Shaping a nanobody for a DUF1844 protein

How can a binder cover exposed hydrocarbon while satisfying the charged groups beside it? That is the problem posed by this site on a DUF1844 domain-containing protein from unclassified Planctomycetota, where helices and a neighbouring loop mix leucines with acidic and basic side chains.

Target sequence: MPQANFALFLSGLATEALIYLGEVENPLTKKKEKNLQRAKYSIDLLNIIEEKTKGNLSDQEKALLEQLLYDLRMRFVKASEK

Starting nanobody: QVQLQESGGGLVQPGGSLRLSCAASGSSFIIPAMGWYRQAPGKQREQVATITPYGETDYADSVKGRFTISRDNAKNTVYLQMNSLKPEDTAVYYCNALIYRPGGPVRYSWGQGTQVTVSS

Structure prediction before any mutation:
């Protein structure tokens, strides 16, 4: 098992979002696929994490989480336009 | 830019073991997936193993039970433990990583490769 830390925990959720937004191939199927419901769920989890960790993150952790949420929300909007 | 540096290759007899390492360095990136690929002379590059941030793994059938991928996420380093090596495992082994920088493209980066030679 990889050693856990907060940034790597976030990267796992971001990875799931990217897969279901169709940005990268699903590593099990080897295909790009979209599942906007699953992508939204991963983004919603990141939103919950931001709320629950308010005031408890280092400046770098906070900036990373904000950048992830901003970027994934933008990709979600773009993916939803079809 | 992310730089990937492989190490641990070499010459080994059939049945022997080697451990490959690959460290990612650079600025401000997330690595959603890391893996090992290999290319034998005259053949196409093939997947050997991949690993996710959660530790989920995928292996080529030809190496299952003999090779083990692992990662140290704090160091952005991936390892390949290769046991019961066969002459057929002779190849250049390439590390690769899927790189995500918020606001940027999501794309793979590749190392320069390390030679593994299995012969008597």
């Amino acid at each position: 098992m990889p050693q856990a830390n907060f940034a790597l925990f976030l990267s796992g959720l971001a990875t799931e979002a990217l897969i279901y937004l169709g940005e990268v191939e699903n590593p099990l199927t080897k295909k790009k696929e979209k599942n906007l419901q699953r992508a939204k769920y991963s983004i919603d989890l990141l939103n919950i994490i931001e709320e629950k960790t308010k005031g408890n993150l280092s400046d770098q952790e906070k900036a990373l989480l904000e950048q992830l949420l901003y970027d994934l929300r933008m990709r979600f909007v773009k993916a939803s336009e079809k | 830019q992310v730089q990937l540096q492989e190490s641990g290759g070499g010459l080994v007899q059939p049945g022997g073991s080697l451990r490959l390492s690959c460290a990612a360095s650079g600025s401000s990136f997330i690595i959603p997936a890391m893996g090992w690929y290999r290319q034998a002379p005259g053949k196409q590059r093939e997947q050997v193993a991949t690993i996710t941030p959660y530790g989920e793994t995928d292996y080529a059938d030809s190496v299952k039970g003999r090779f083990t991928i692992s990662r140290d996420n704090a160091k952005n380093t991936v390892y390949l433990q290769m046991n019961s090596l066969k002459p057929e495992d002779t190849a250049v082994y390439y590390c690769n990583a899927l790189i995500y920088r918020p606001g940027g493209p999501v794309r793979y980066s590749w190392g320069q490769g390390t030679q593994v030679t299995v012969s008597s």

Numbering is sequential along each chain, without an antibody scheme. Every structure and outcome here is a computational prediction, not a laboratory measurement. Initially, the binder's three recognition loops, CDR1 to CDR3, meet the target's helices, while CDR2, CDR3 and the framework also reach the adjoining loop. Each candidate mutates the running best.

1. Binder Pro32, in CDR1, rests against target Thr15. Does P32L weaken or strengthen the predicted association? It strengthens it greatly and becomes the running best. Leucine keeps that contact and reaches target Leu18, so its longer side chain probably buries more of the helix's hydrophobic surface.

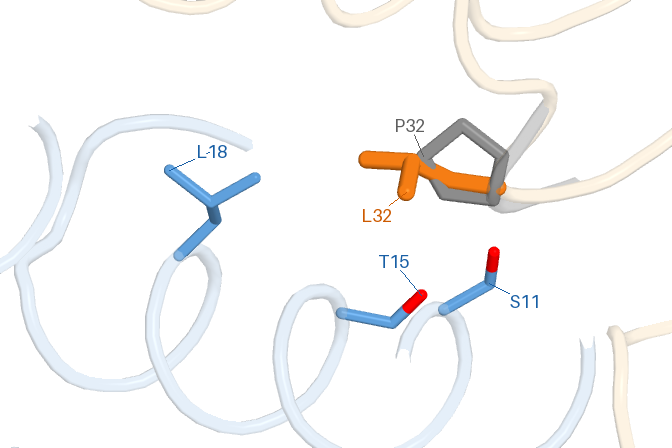
P32L is shown with the old side chain gray, the new one orange, and target Ser11, Thr15 and Leu18 blue. These views use one predicted model apiece and draw its polar contacts as dashes; a bond that most other predictions lack is treated as absent in the text.

2. Binder Tyr54, in CDR2, lies against target Phe9 and Gly12 and hydrogen-bonds to the backbone of Phe9 and Leu13. What consequence does Y54R have? Essentially none for predicted binding, so the running best stands. Arginine forms a salt bridge with target Glu16, which may just repay the contacts surrendered.

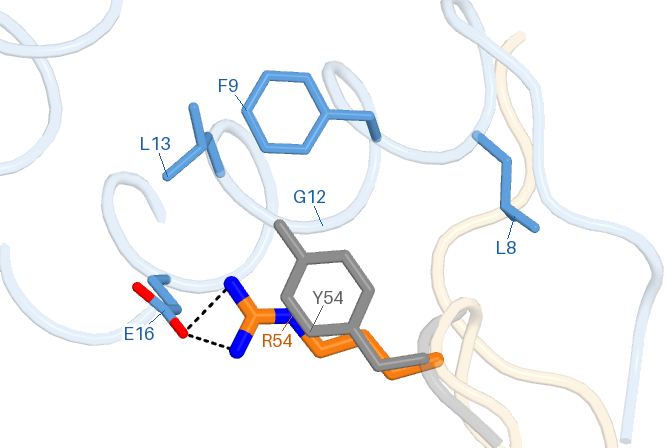
Y54R is shown near target Phe9, Gly12, Leu13 and Glu16.

3. Binder Pro53 sits against target Leu8, Ser11 and Gly12. In CDR3, Tyr100 contacts target Leu18, Leu68 and Asp71, hydrogen-bonding to the last, while binder Arg101 grazes target Arg75. Which way does P53L/Y100W/R101E move predicted binding? Sharply downward. No reliable bound arrangement emerges; the bulkier residues may crowd the helices, but no single mutation can be blamed.

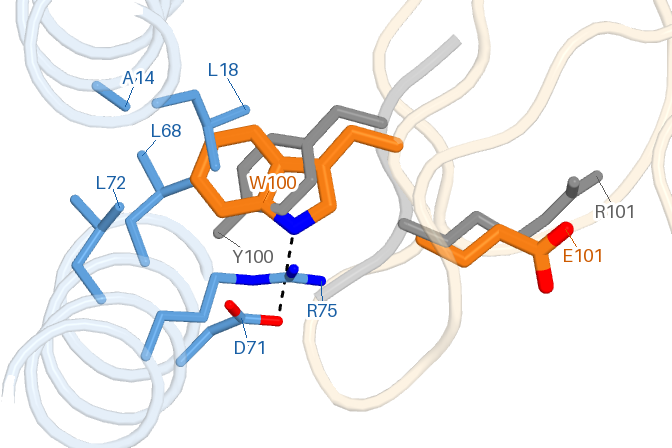
Y100W/R101E is shown near target Leu18, Leu68, Asp71 and Arg75.

4. Binder Ile30 touches target Leu64 and Leu68, and the backbone of binder Gly103 hydrogen-bonds to target Asp71. Does I30M/G103H weaken or strengthen the modelled association? It weakens it greatly. Methionine meets target Ser11 and Leu64 but misses Leu68, and histidine finds no stable partner. Either loss could matter.

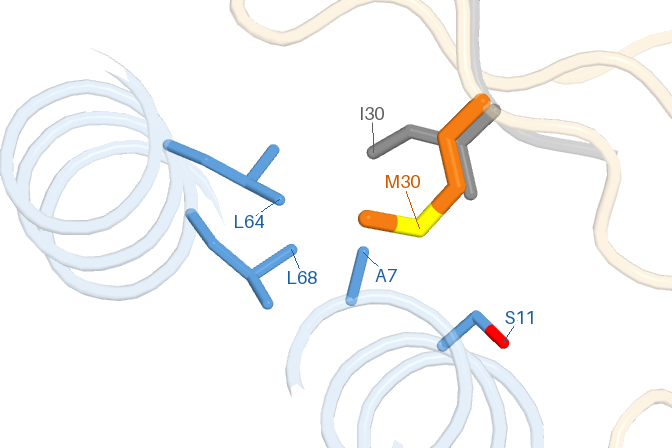
I30M is shown near target Ser11, Leu64 and Leu68.

5. What does P53S do, replacing only the binder ring that sits on target Leu8, Ser11 and Gly12? Predicted binding becomes much weaker. Serine merely brushes that patch, and binder Thr50, Thr52 and Glu56 lose contact with target Leu28. Proline likely both fills space and holds CDR2 in shape.

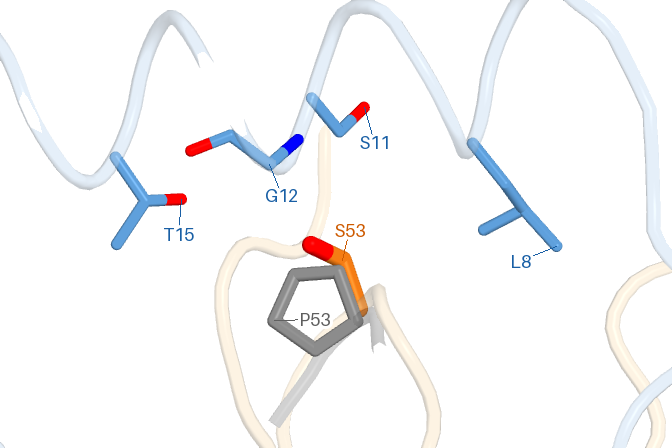
P53S is shown near target Leu8, Ser11, Gly12 and Thr15.

6. Binder Pro53 covers that same patch, while Val106 in CDR3 touches target Leu18 and Val24. In which direction does P53W/V106I shift binding? Steeply downward, by prediction. Both replacements keep their partners, yet contacts with target Pro27, Leu28 and Lys30 are lost elsewhere. Bulky tryptophan may lever the binder away from that loop.

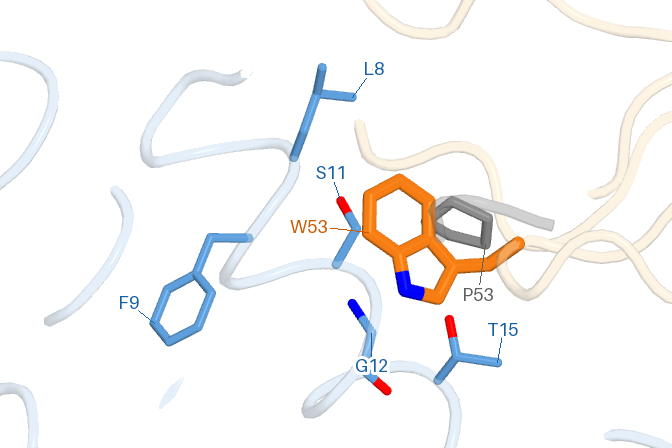
P53W is shown near target Leu8, Ser11 and Gly12.

7. In CDR2, Thr52 leans on target Leu28, which binder Asp58 only skims in the running best. Does T52I/D58M weaken or strengthen the predicted association? It strengthens it, and both mutations carry forward. Both new side chains press against Leu28, plausibly giving it a more hydrophobic cover, though their contributions cannot be separated. Binder Gln47 and Tyr108 also gain hydrogen bonds to the target's Pro27 backbone and Lys30, respectively.

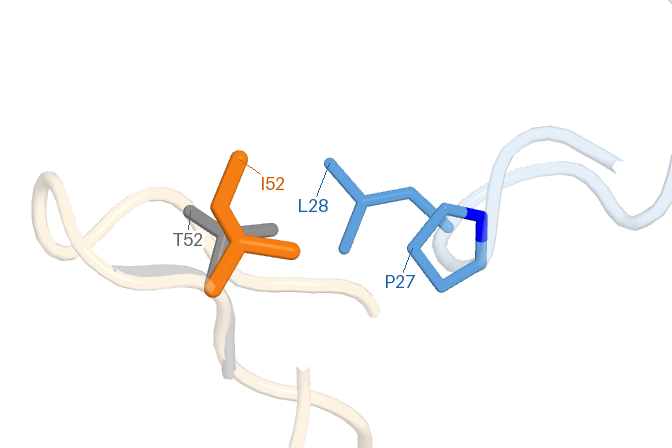
T52I is shown near target Pro27 and Leu28.

8. Binder Tyr100 spans target Leu18 and Leu68 and hydrogen-bonds to Asp71. What follows from Y100T? Computed binding becomes far weaker, and the binder cannot be placed with confidence. Threonine retains a hydroxyl but is probably too short to serve both the leucines and the aspartate.

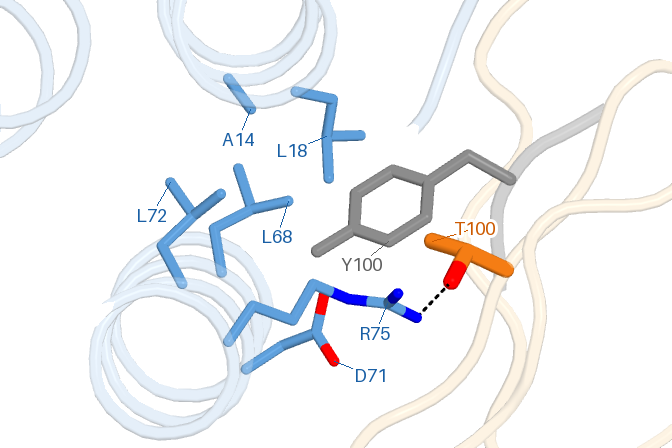
Y100T is shown near target Leu18, Leu68 and Asp71.

9. In CDR3, Arg101 now has no lasting partner, the Gly104 backbone hydrogen-bonds to target Arg75, and binder Tyr108 bonds to target Lys30. Which way does R101Q/G104Y/Y108W move binding? Downward: predicted binding deteriorates. Glutamine grazes Arg75, the backbone bond survives, and tryptophan settles on target Pro27. Losing the bond to Lys30 is one possible cause.

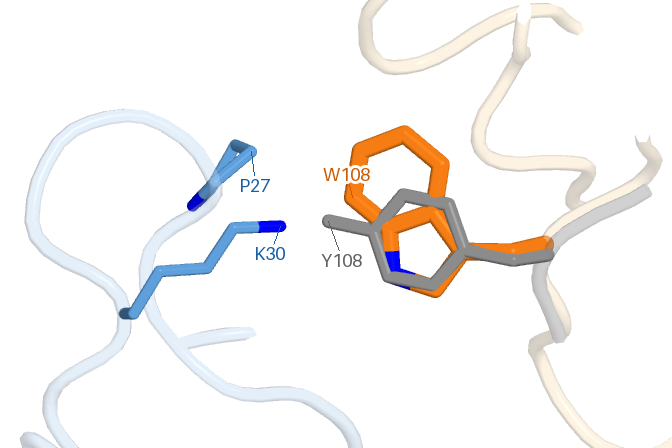
Y108W is shown near target Pro27 and Lys30.

10. Binder Leu32 covers target Thr15 and Leu18, binder Met58 meets target Leu28, and binder Pro102 lies on target Gln67 and Asp71. What consequence does L32N/M58D/P102L have? Modelled binding becomes much weaker, with no dependable complex to inspect. Putting polar groups against leucines is a plausible cost, although the lost proline could also matter.

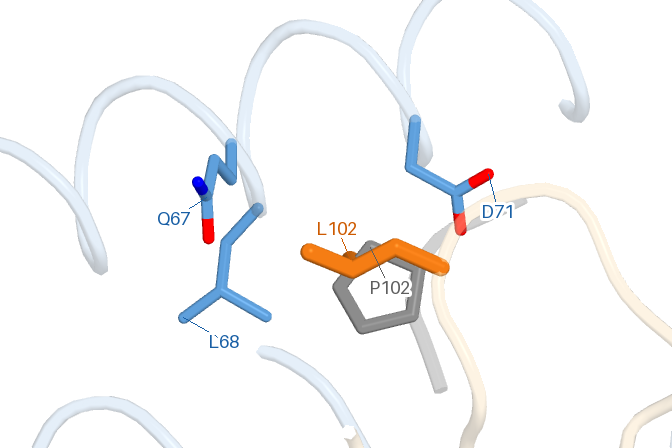
P102L is shown near target Gln67, Leu68 and Asp71.

11. Binder Pro53 contacts target Leu8, Ser11 and Gly12; binder Pro102 contacts target Gln67 and Asp71; and binder Gly103 bonds to that aspartate through its backbone. Does P53A/P102G/G103F weaken or strengthen the predicted association? It weakens it. Alanine keeps only Ser11, the other replacements make glancing contacts, and the backbone bond disappears. Removing both prolines may loosen both loops.

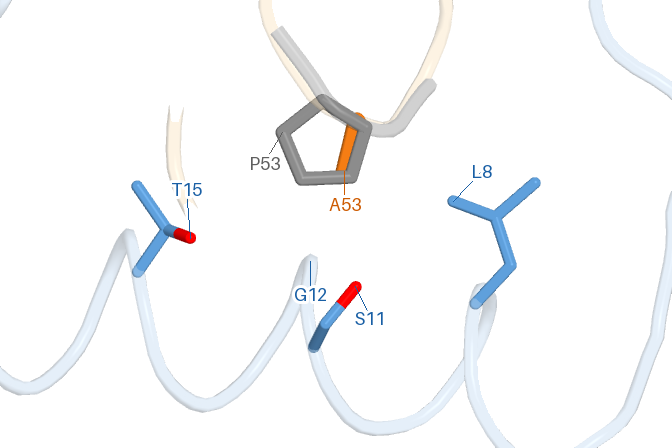
P53A is shown near target Leu8, Ser11 and Gly12.

12. Binder Tyr108 hydrogen-bonds to target Lys30. In which direction does Y108S take predicted binding? Far downward. Serine makes no persistent contact, and the binder sits differently on the target. A hydroxyl apparently needs the ring's reach to be useful here.

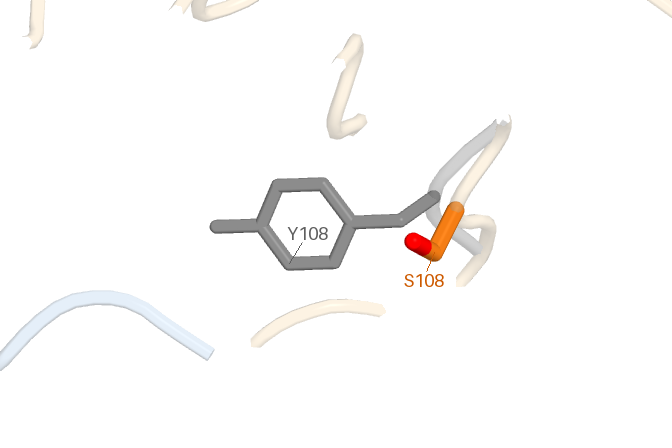
Y108S is shown with the old binder overlaid on the new pose and no target residue near enough to draw.

13. Binder Pro53 and Tyr54 sit along the target helix around Gly12, while binder Val106 meets target Leu18 and Val24. Does P53D/Y54T/V106F weaken or strengthen the computed association? It weakens it severely, leaving no trustworthy placement. A buried charge or an oversized ring could be responsible, but there are no contacts to settle the matter.

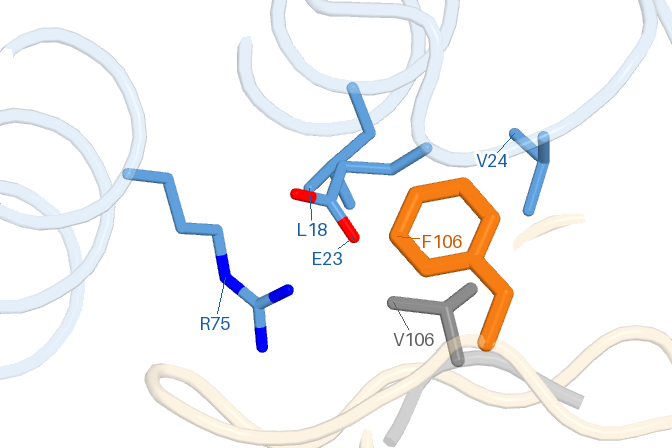
V106F is overlaid on the earlier design's pose, near target Leu18, Glu23, Val24 and Arg75.

14. What consequence does Y108D have, putting an acid in place of the binder tyrosine that bonds to target Lys30? Predicted binding becomes much weaker. Aspartate finds no steady partner, and the binding arrangement changes. Like serine, it is probably too short, despite its complementary charge.

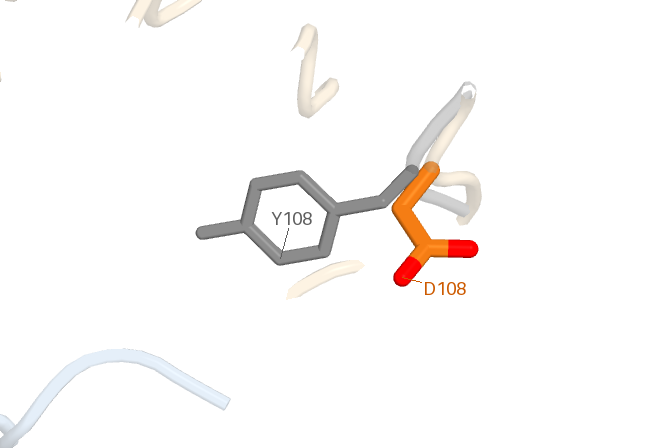
Y108D is shown with the old binder overlaid on the new pose and no target residue near enough to draw.

15. Binder Ile52 rests on target Leu28. Which way does I52L move predicted binding? Neither way appreciably, so isoleucine stays. Leucine touches target Pro27 as well as Leu28, suggesting that either hydrophobic shape serves and that an added contact need not bring a gain.

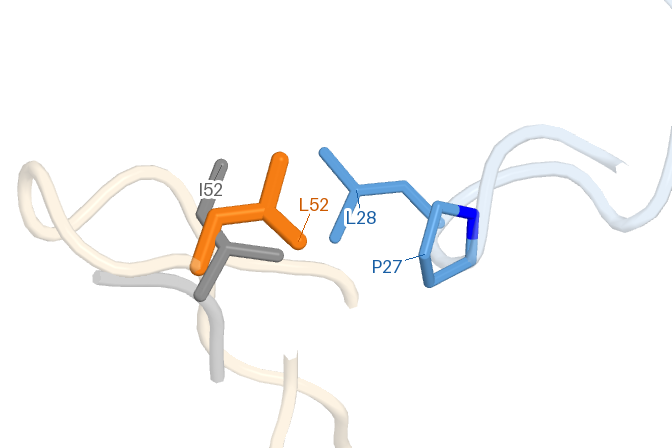
I52L is shown near target Pro27 and Leu28.

16. Binder Ser28, in CDR1, has no regular partner; binder Tyr54 engages target Phe9, Gly12 and Leu13; and binder Val106 touches target Leu18 and Val24. Does S28G/Y54Q/V106I weaken or strengthen the predicted association? It strengthens it, and all three mutations are kept. Glycine remains unengaged, glutamine lies against target Gly12 and hydrogen-bonds to its backbone, and isoleucine retains valine's partners. The new bond or a snugger fit may help, but the contacts do not identify the source of the gain.

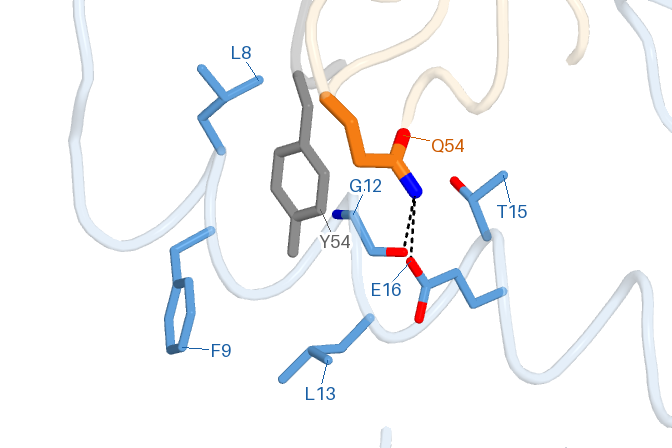
Y54Q is shown near target Phe9, Gly12 and Leu13.

17. Binder Thr50, in CDR2, nestles against target Pro27 and Leu28. What does T50I do to binding? It becomes far weaker in the prediction, and no convincing complex forms. The space may be too tight for isoleucine, or threonine's hydroxyl may support the binder's local structure.

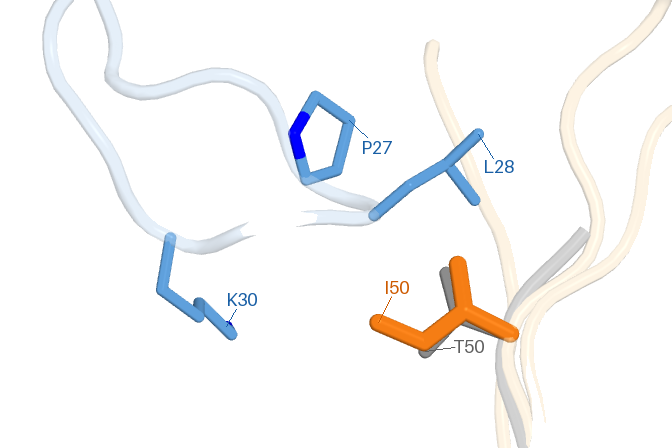
T50I is overlaid on the earlier design's pose, near target Pro27, Leu28 and Lys30.

The overall best is candidate 16, which carries S28G/P32L/T52I/Y54Q/D58M/V106I and is predicted to bind far better than the starting nanobody.

Final sequence: QVQLQESGGGLVQPGGSLRLSCAASGSGFIILAMGWYRQAPGKQREQVATIIPQGETMYADSVKGRFTISRDNAKNTVYLQMNSLKPEDTAVYYCNALIYRPGGPIRYSWGQGTQVTVSS

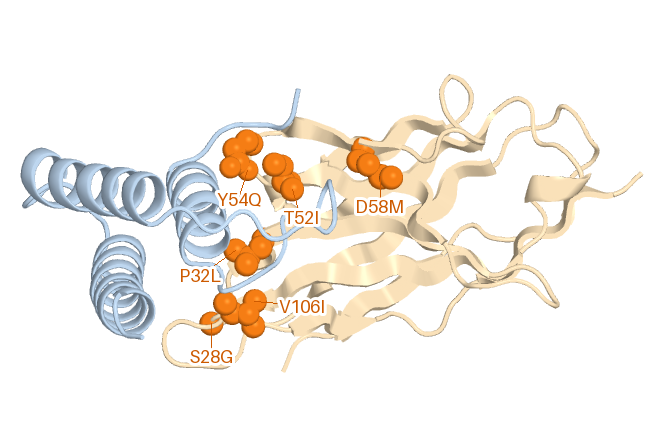
The final complex is shown with the target pale blue, the binder pale orange, and side chains that differ from the start as orange spheres.

What, then, does this target want? The predictions favor moderately sized hydrophobic side chains over its leucines. The clearest case is binder Leu32 on target Thr15 and Leu18. Binder Ile30 covers target Leu64 and Leu68, and valine or isoleucine at binder position 106 covers target Leu18 and Val24. Around target Leu28, the favored pairing is isoleucine or leucine at binder position 52 with methionine at 58.

They also favor keeping the binder's Thr50 and Pro53, along with Tyr100 and Tyr108, whose long side chains reach target Asp71 and Lys30. The binder's Pro102, Gly103 and Gly104 fit the helix bearing target Asp71 and Arg75, though changes there come only in combinations. Binder position 54 is more permissive, accommodating tyrosine, arginine or, alongside other mutations, glutamine.

The changes to avoid, on these predictions, are shortening Tyr100 or Tyr108 of the binder, replacing its Pro53, and assuming that every hydrophobic neighbour calls for a larger, greasier side chain, as T50I cautions.